The target is a putative phage protein from Xenorhabdus bovienii, possibly just one domain of it. The site is an acidic run of loop and short helix beside a few hydrophobic strand residues, and the binder is an antibody Fv. Every structure and binding effect described here is computed, not measured.

Target sequence: MKSLTLTIQKIIDIAKFAGLHIENQEIDTNAEFIIRKDVDVLQDDGSVYTGLVVFDAEYPEEGAMPIE

Starting Fv: VH: QVQLLESGGKLVKPGGSLRLSCAASGFTFSDYHMIWIRQAPGKGLEWISYITADGSKIIYADSLMGRFTISRDNAKNSLYLQMNSLRTEDTAVYYCAREDFSEDDRFGPSKGLGHWGQGTLVTVSS VL: DIVMTQSPLSLPVTPGEPASISCRSSQSVRKFGGYTFIEWYLQKPGQSPQLLIYLVSNRASGVPDRFSGSGSGTDFTLKISRVEAEDAGVYYCMQRDRRRYTFGGGTKVEIK

HC and LC mark the binder's heavy and light chains, numbered sequentially rather than by an antibody scheme. At the start, CDR-H3, CDR-L1 and CDR-L3 gather around target Glu58 to Gly63, a stretch that includes Tyr59, Pro60, Glu61 and Glu62.

The HC p.Phe101Trp mutant is built from the starting design and is predicted to be the stronger binder. Both rings at this CDR-H3 position rest on target Pro60 and Glu61, but the larger indole probably covers them more fully. Nearby, HC Phe107 gains a backbone hydrogen bond with target Ala64. This mutant becomes the running best.

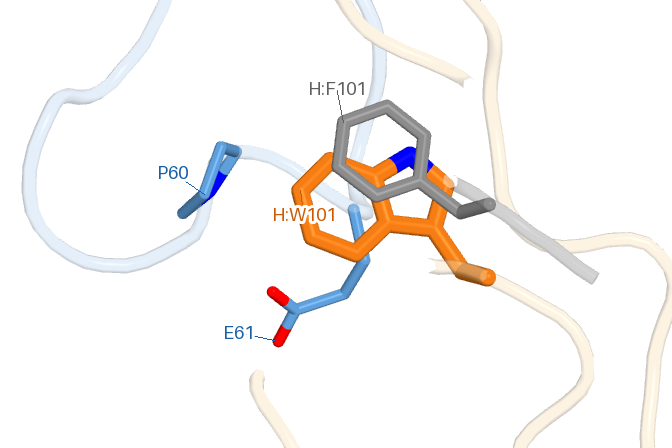
HC p.Phe101Trp beside target Pro60 and Glu61, with the old side chain gray, the new one orange and target residues blue. The close-ups each come from a single predicted structure, whose polar contacts are dashed; the text counts only contacts that most of the models share.

The modelled effect of LC p.Phe32Arg is improved binding. In the running best, this CDR-L1 phenylalanine only grazes target Met65. Arginine forms salt bridges with target Asp56 and Glu62 and lies against the latter, so a positive charge seems to suit this acidic corner. The change is carried forward.

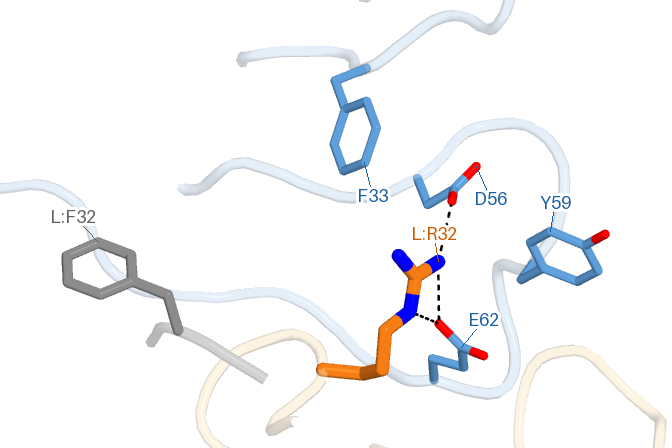
LC p.Phe32Arg with target Phe33, Asp56, Tyr59 and Glu62, the old binder laid onto the new pose.

For HC p.Lys57His, the prediction is no real difference. The CDR-H2 lysine pairs with target Glu58, whereas histidine leans on target Tyr59, and LC Arg99 loses its own salt bridge to Glu58. Either the new packing compensates or those charge pairs contribute little. Lysine stays.

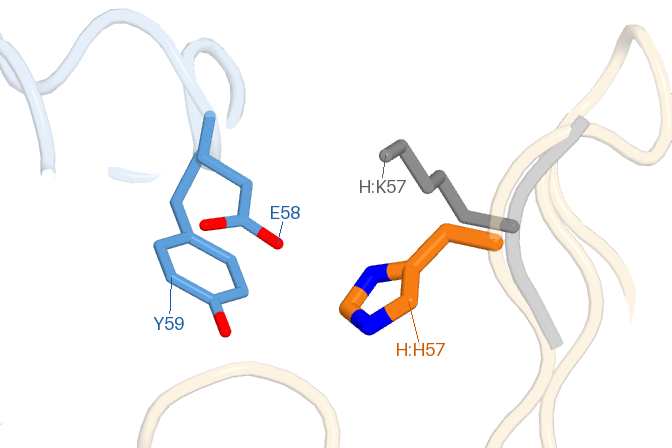
HC p.Lys57His with target Glu58 and Tyr59.

HC p.Trp101Ser is expected to leave the binder less potent than the running best. Serine is too short to reach over target Pro60 and Glu61 and makes no lasting contact. HC His33 picks up Glu61 and LC Arg98 pairs with target Asp56, but these apparently cannot replace the ring. Tryptophan is kept.

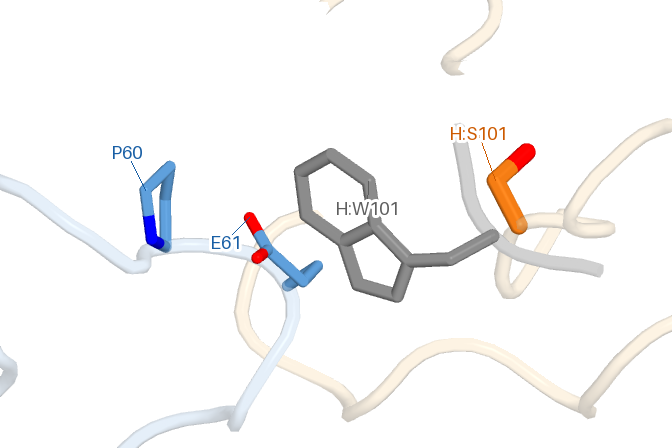
HC p.Trp101Ser with target Pro60 and Glu61.

Against the target, LC p.Arg32Tyr makes for a worse binder in the model. Tyrosine hydrogen-bonds to target Asp56 and presses against both it and Glu62, yet cannot form arginine's salt bridges. Charge seems to count for more than contact here, although LC Arg96 gains a bridge to Glu62 and HC Arg106 drifts near the like-charged target Arg36. LC Arg32 stays.

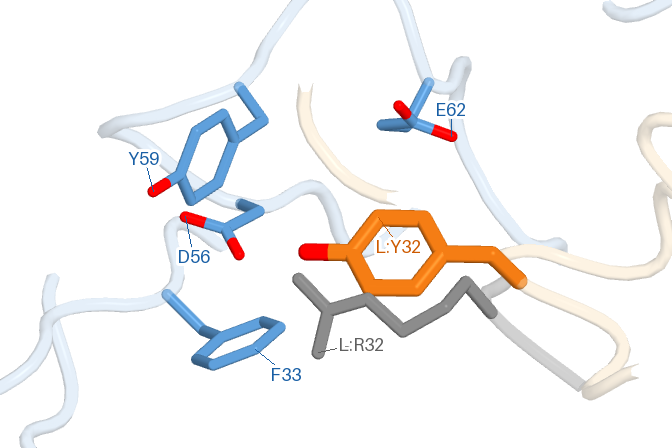
LC p.Arg32Tyr with target Phe33, Asp56, Tyr59 and Glu62.

The LC p.Tyr35Ser mutant, made from the running best, is computed to bind more weakly. The CDR-L1 tyrosine only brushes target Val41 and Glu62 to Ala64, and serine's contacts are just as faint. LC Thr36 gains hydrogen bonds to target Asp44, while HC Phe107 slips off target Ala64. The ring may help hold neighboring loops in place, and it is retained.

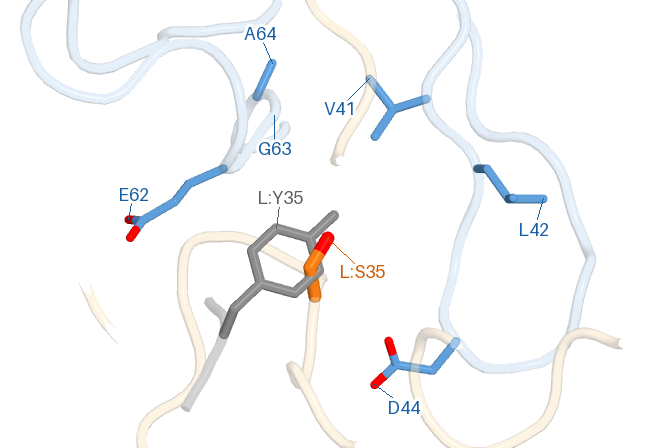
LC p.Tyr35Ser with target Val41, Leu42, Asp44, Glu62, Gly63 and Ala64.

The predicted effect of HC p.Pro109Thr is reduced binding. This CDR-H3 proline hardly meets target Glu61 to Gly63, and threonine actually packs against Gly63, so the contacts do not explain the loss. Proline restricts the backbone, and its value may lie in shaping the loop. The change is dropped.

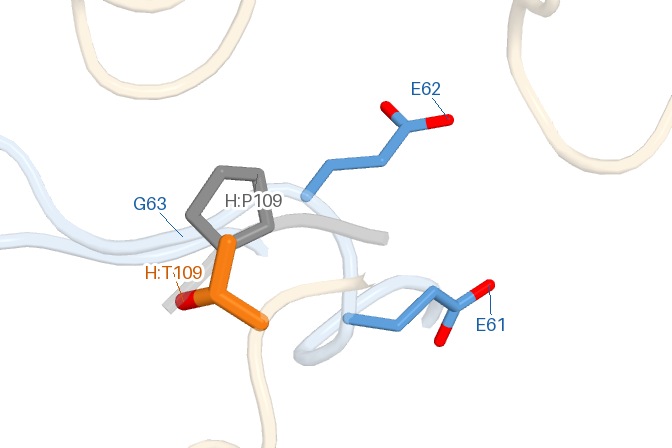
HC p.Pro109Thr with target Glu61, Glu62 and Gly63.

For HC p.Pro109Leu, the computed verdict is far worse. Leucine reaches target Glu62, but HC Trp101 comes away from target Pro60 and Glu61, and HC Phe107 from target Arg36. This again suggests that proline sets the loop's shape, with leucine's bulk perhaps adding to the disruption. Proline stays.

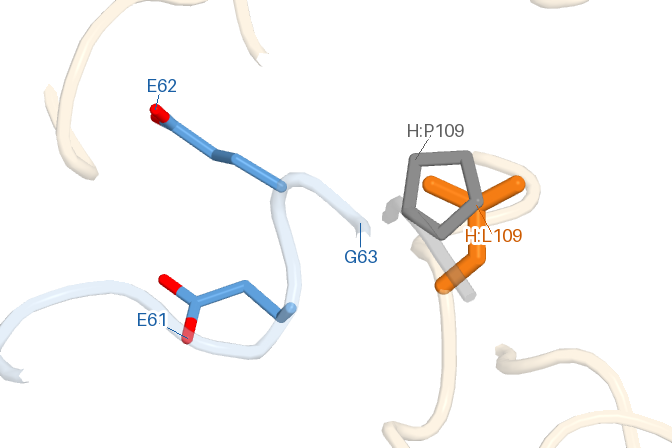
HC p.Pro109Leu with target Glu61, Glu62 and Gly63.

HC p.Trp101Phe is predicted to lower potency relative to the running best. Phenylalanine still sits on target Pro60 and Glu61, and LC Arg98 gains a salt bridge to target Asp56. With the same partners on either ring, the likely difference is how much surface is covered. Tryptophan remains.

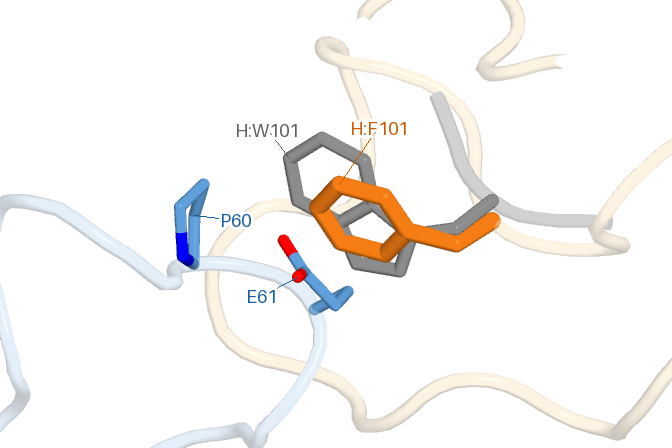
HC p.Trp101Phe with target Pro60 and Glu61.

LC p.Gly33Ala makes for a better binder in the prediction. The CDR-L1 glycine merely skims target Ala64 and Met65, while alanine settles against target Gly63 and Ala64. Its methyl group plausibly fills a small gap beside these small residues and may also steady the loop. This is the new running best.

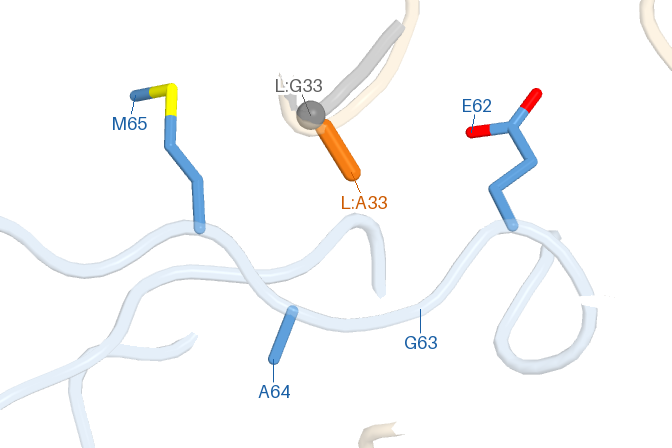
LC p.Gly33Ala with target Glu62, Gly63, Ala64 and Met65.

Built on that design, the LC p.Arg98Gln mutant is modelled as neither stronger nor weaker. Both side chains at this CDR-L3 position lie against target Tyr59. That suggests the position needs packing more than charge, and the change is not adopted.

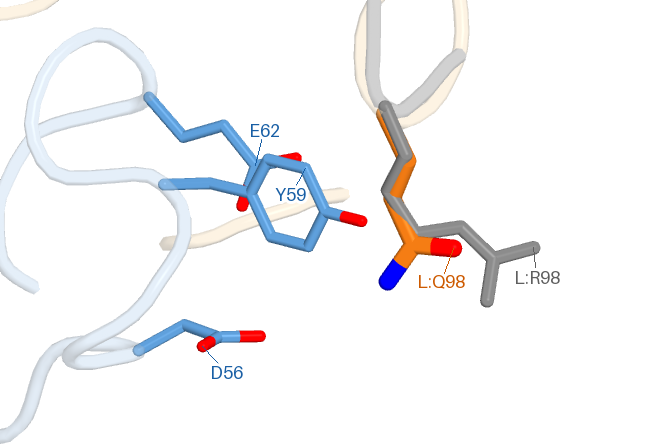
LC p.Arg98Gln with target Asp56, Tyr59 and Glu62.

With HC p.Gly108Gln, predicted binding is comparable to the running best. The CDR-H3 glycine has little contact, while glutamine hydrogen-bonds to the backbone of target Asp40 and Leu42. LC Ala33 also shifts from target Gly63 to Glu62. The new bonds may only repay the cost of shedding water and fixing a flexible side chain. Glycine stays.

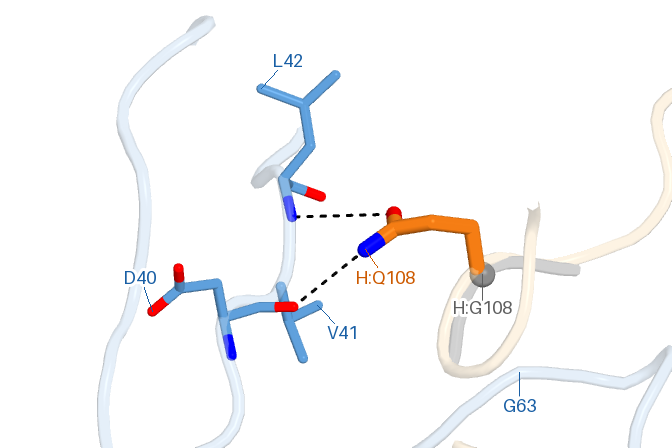
HC p.Gly108Gln with target Asp40, Val41, Leu42 and Gly63.

For LC p.Phe37Trp, the model finds no appreciable difference. Either ring at this CDR-L1 position rests on target Glu62, and LC Ala33 again trades target Gly63 for Glu62. Phenylalanine seems large enough already and is kept.

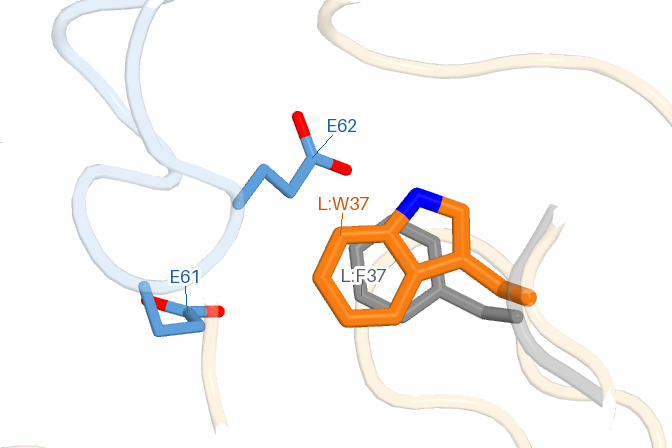
LC p.Phe37Trp with target Glu61 and Glu62.

HC p.Trp101Phe, now tried with LC Ala33 present, is expected to render the binder less potent. The smaller ring keeps target Pro60 and Glu61, but HC Phe107 loses its packing on target Ala64, and new contacts such as HC Pro109 on target Gly63 do not appear to compensate. Tryptophan stays, favored in this background too.

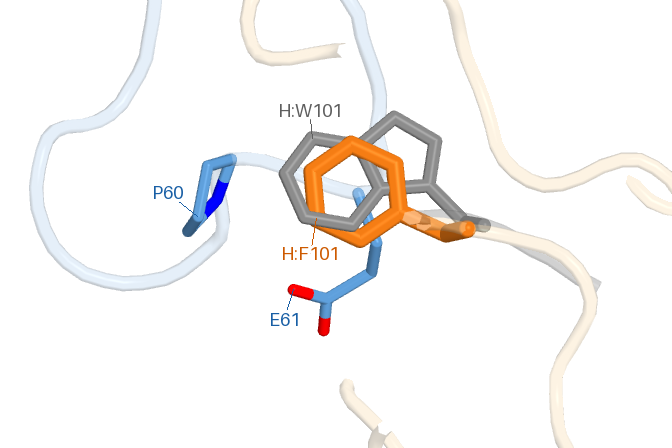
HC p.Trp101Phe with target Pro60 and Glu61.

LC p.Arg32Tyr, also revisited alongside LC Ala33, makes for a worse predicted binder. Tyrosine keeps the packing on target Glu62 but gives up the salt bridges to it and Asp56. LC Arg98 pairs with Asp56 instead, and LC Arg96 with target Glu61, so where the charge sits seems to matter. LC Arg32 is retained.

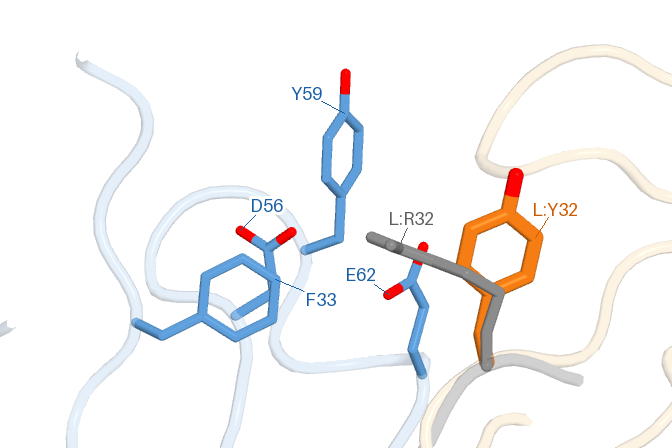
LC p.Arg32Tyr with target Phe33, Asp56, Tyr59 and Glu62.

The LC p.Arg98Lys mutant is computed to bind about as well as the running best. Lysine lies along target Tyr59 just as arginine does. Taken with glutamine, this suggests that several long side chains can do the job. Arginine stays.

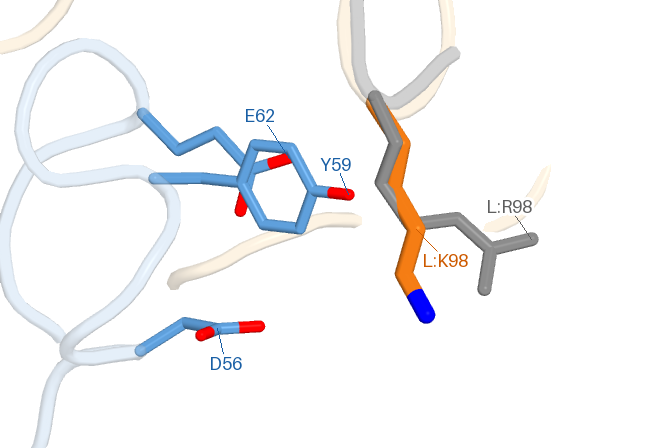
LC p.Arg98Lys with target Asp56, Tyr59 and Glu62.

The modelled effect of HC p.Phe107Trp is binding on a par with the running best. Both rings at this CDR-H3 position nestle against target Arg36, Val39, Phe55 and Ala64, with the same backbone hydrogen bond to Ala64. The patch seems to accept a larger ring without rewarding it, so phenylalanine remains.

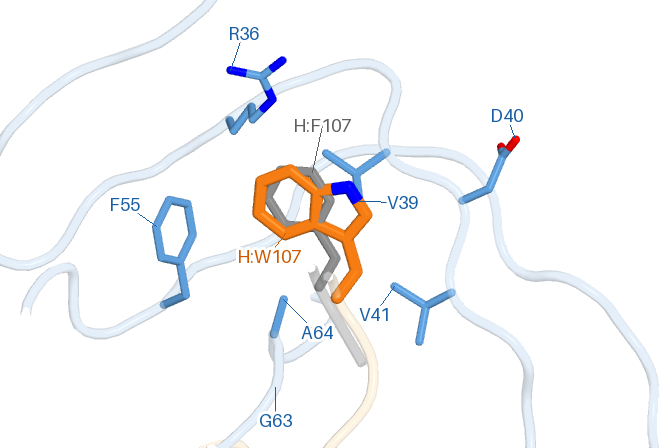
HC p.Phe107Trp with target Arg36, Val39, Phe55, Ala64 and neighboring residues.

For HC p.Arg106Tyr, the predicted result is worse. The CDR-H3 arginine only glances off target Phe55 and Pro60, and tyrosine finds no stable contact. The contacts offer little explanation, though losing a positive charge near an acidic target could play a part. The change is discarded.

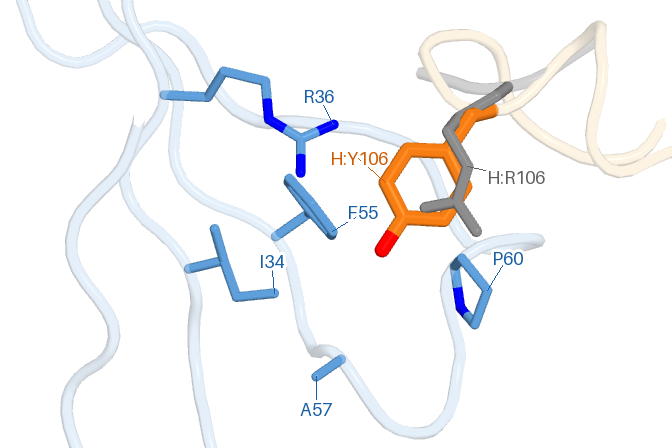
HC p.Arg106Tyr with target Ile34, Arg36, Phe55, Ala57 and Pro60.

The best design overall carries HC p.Phe101Trp, LC p.Phe32Arg and LC p.Gly33Ala. It is predicted to bind far better than the starting Fv, and its interface is modelled with confidence.

Final Fv: VH: QVQLLESGGKLVKPGGSLRLSCAASGFTFSDYHMIWIRQAPGKGLEWISYITADGSKIIYADSLMGRFTISRDNAKNSLYLQMNSLRTEDTAVYYCAREDWSEDDRFGPSKGLGHWGQGTLVTVSS VL: DIVMTQSPLSLPVTPGEPASISCRSSQSVRKRAGYTFIEWYLQKPGQSPQLLIYLVSNRASGVPDRFSGSGSGTDFTLKISRVEAEDAGVYYCMQRDRRRYTFGGGTKVEIK

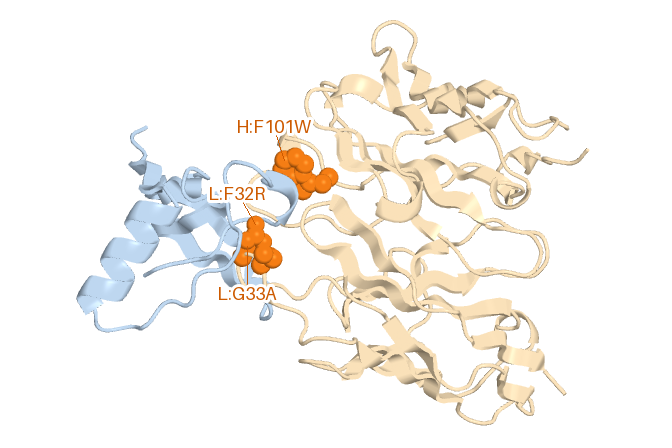
The final complex, with the target pale blue, the binder pale orange and side chains that differ from the start as orange spheres.

For this target, the predictions favor a broad aromatic at HC 101, ideally tryptophan, over target Pro60 and Glu61. They favor arginine at LC 32 to pair with target Asp56 and Glu62, and alanine over glycine at LC 33 against target Gly63 and Ala64. Phenylalanine and tryptophan serve about equally at HC 107, on the patch around target Val39 and Phe55, and at LC 37, on target Glu62. LC 98 accepts arginine, lysine or glutamine along target Tyr59, and HC 57 takes lysine or histidine. LC Arg99, which pairs with target Glu58 and Glu61, and HC Ser110, which bonds to the Glu61 backbone, also belong to the interface but are untested.

The predictions argue against shrinking HC Trp101, swapping the charge of LC Arg32 for a ring, or assuming that light contact makes a residue expendable. HC Pro109 especially, along with HC Arg106 and LC Tyr35, scarcely touches the target, yet every replacement tried at these positions is predicted to weaken binding.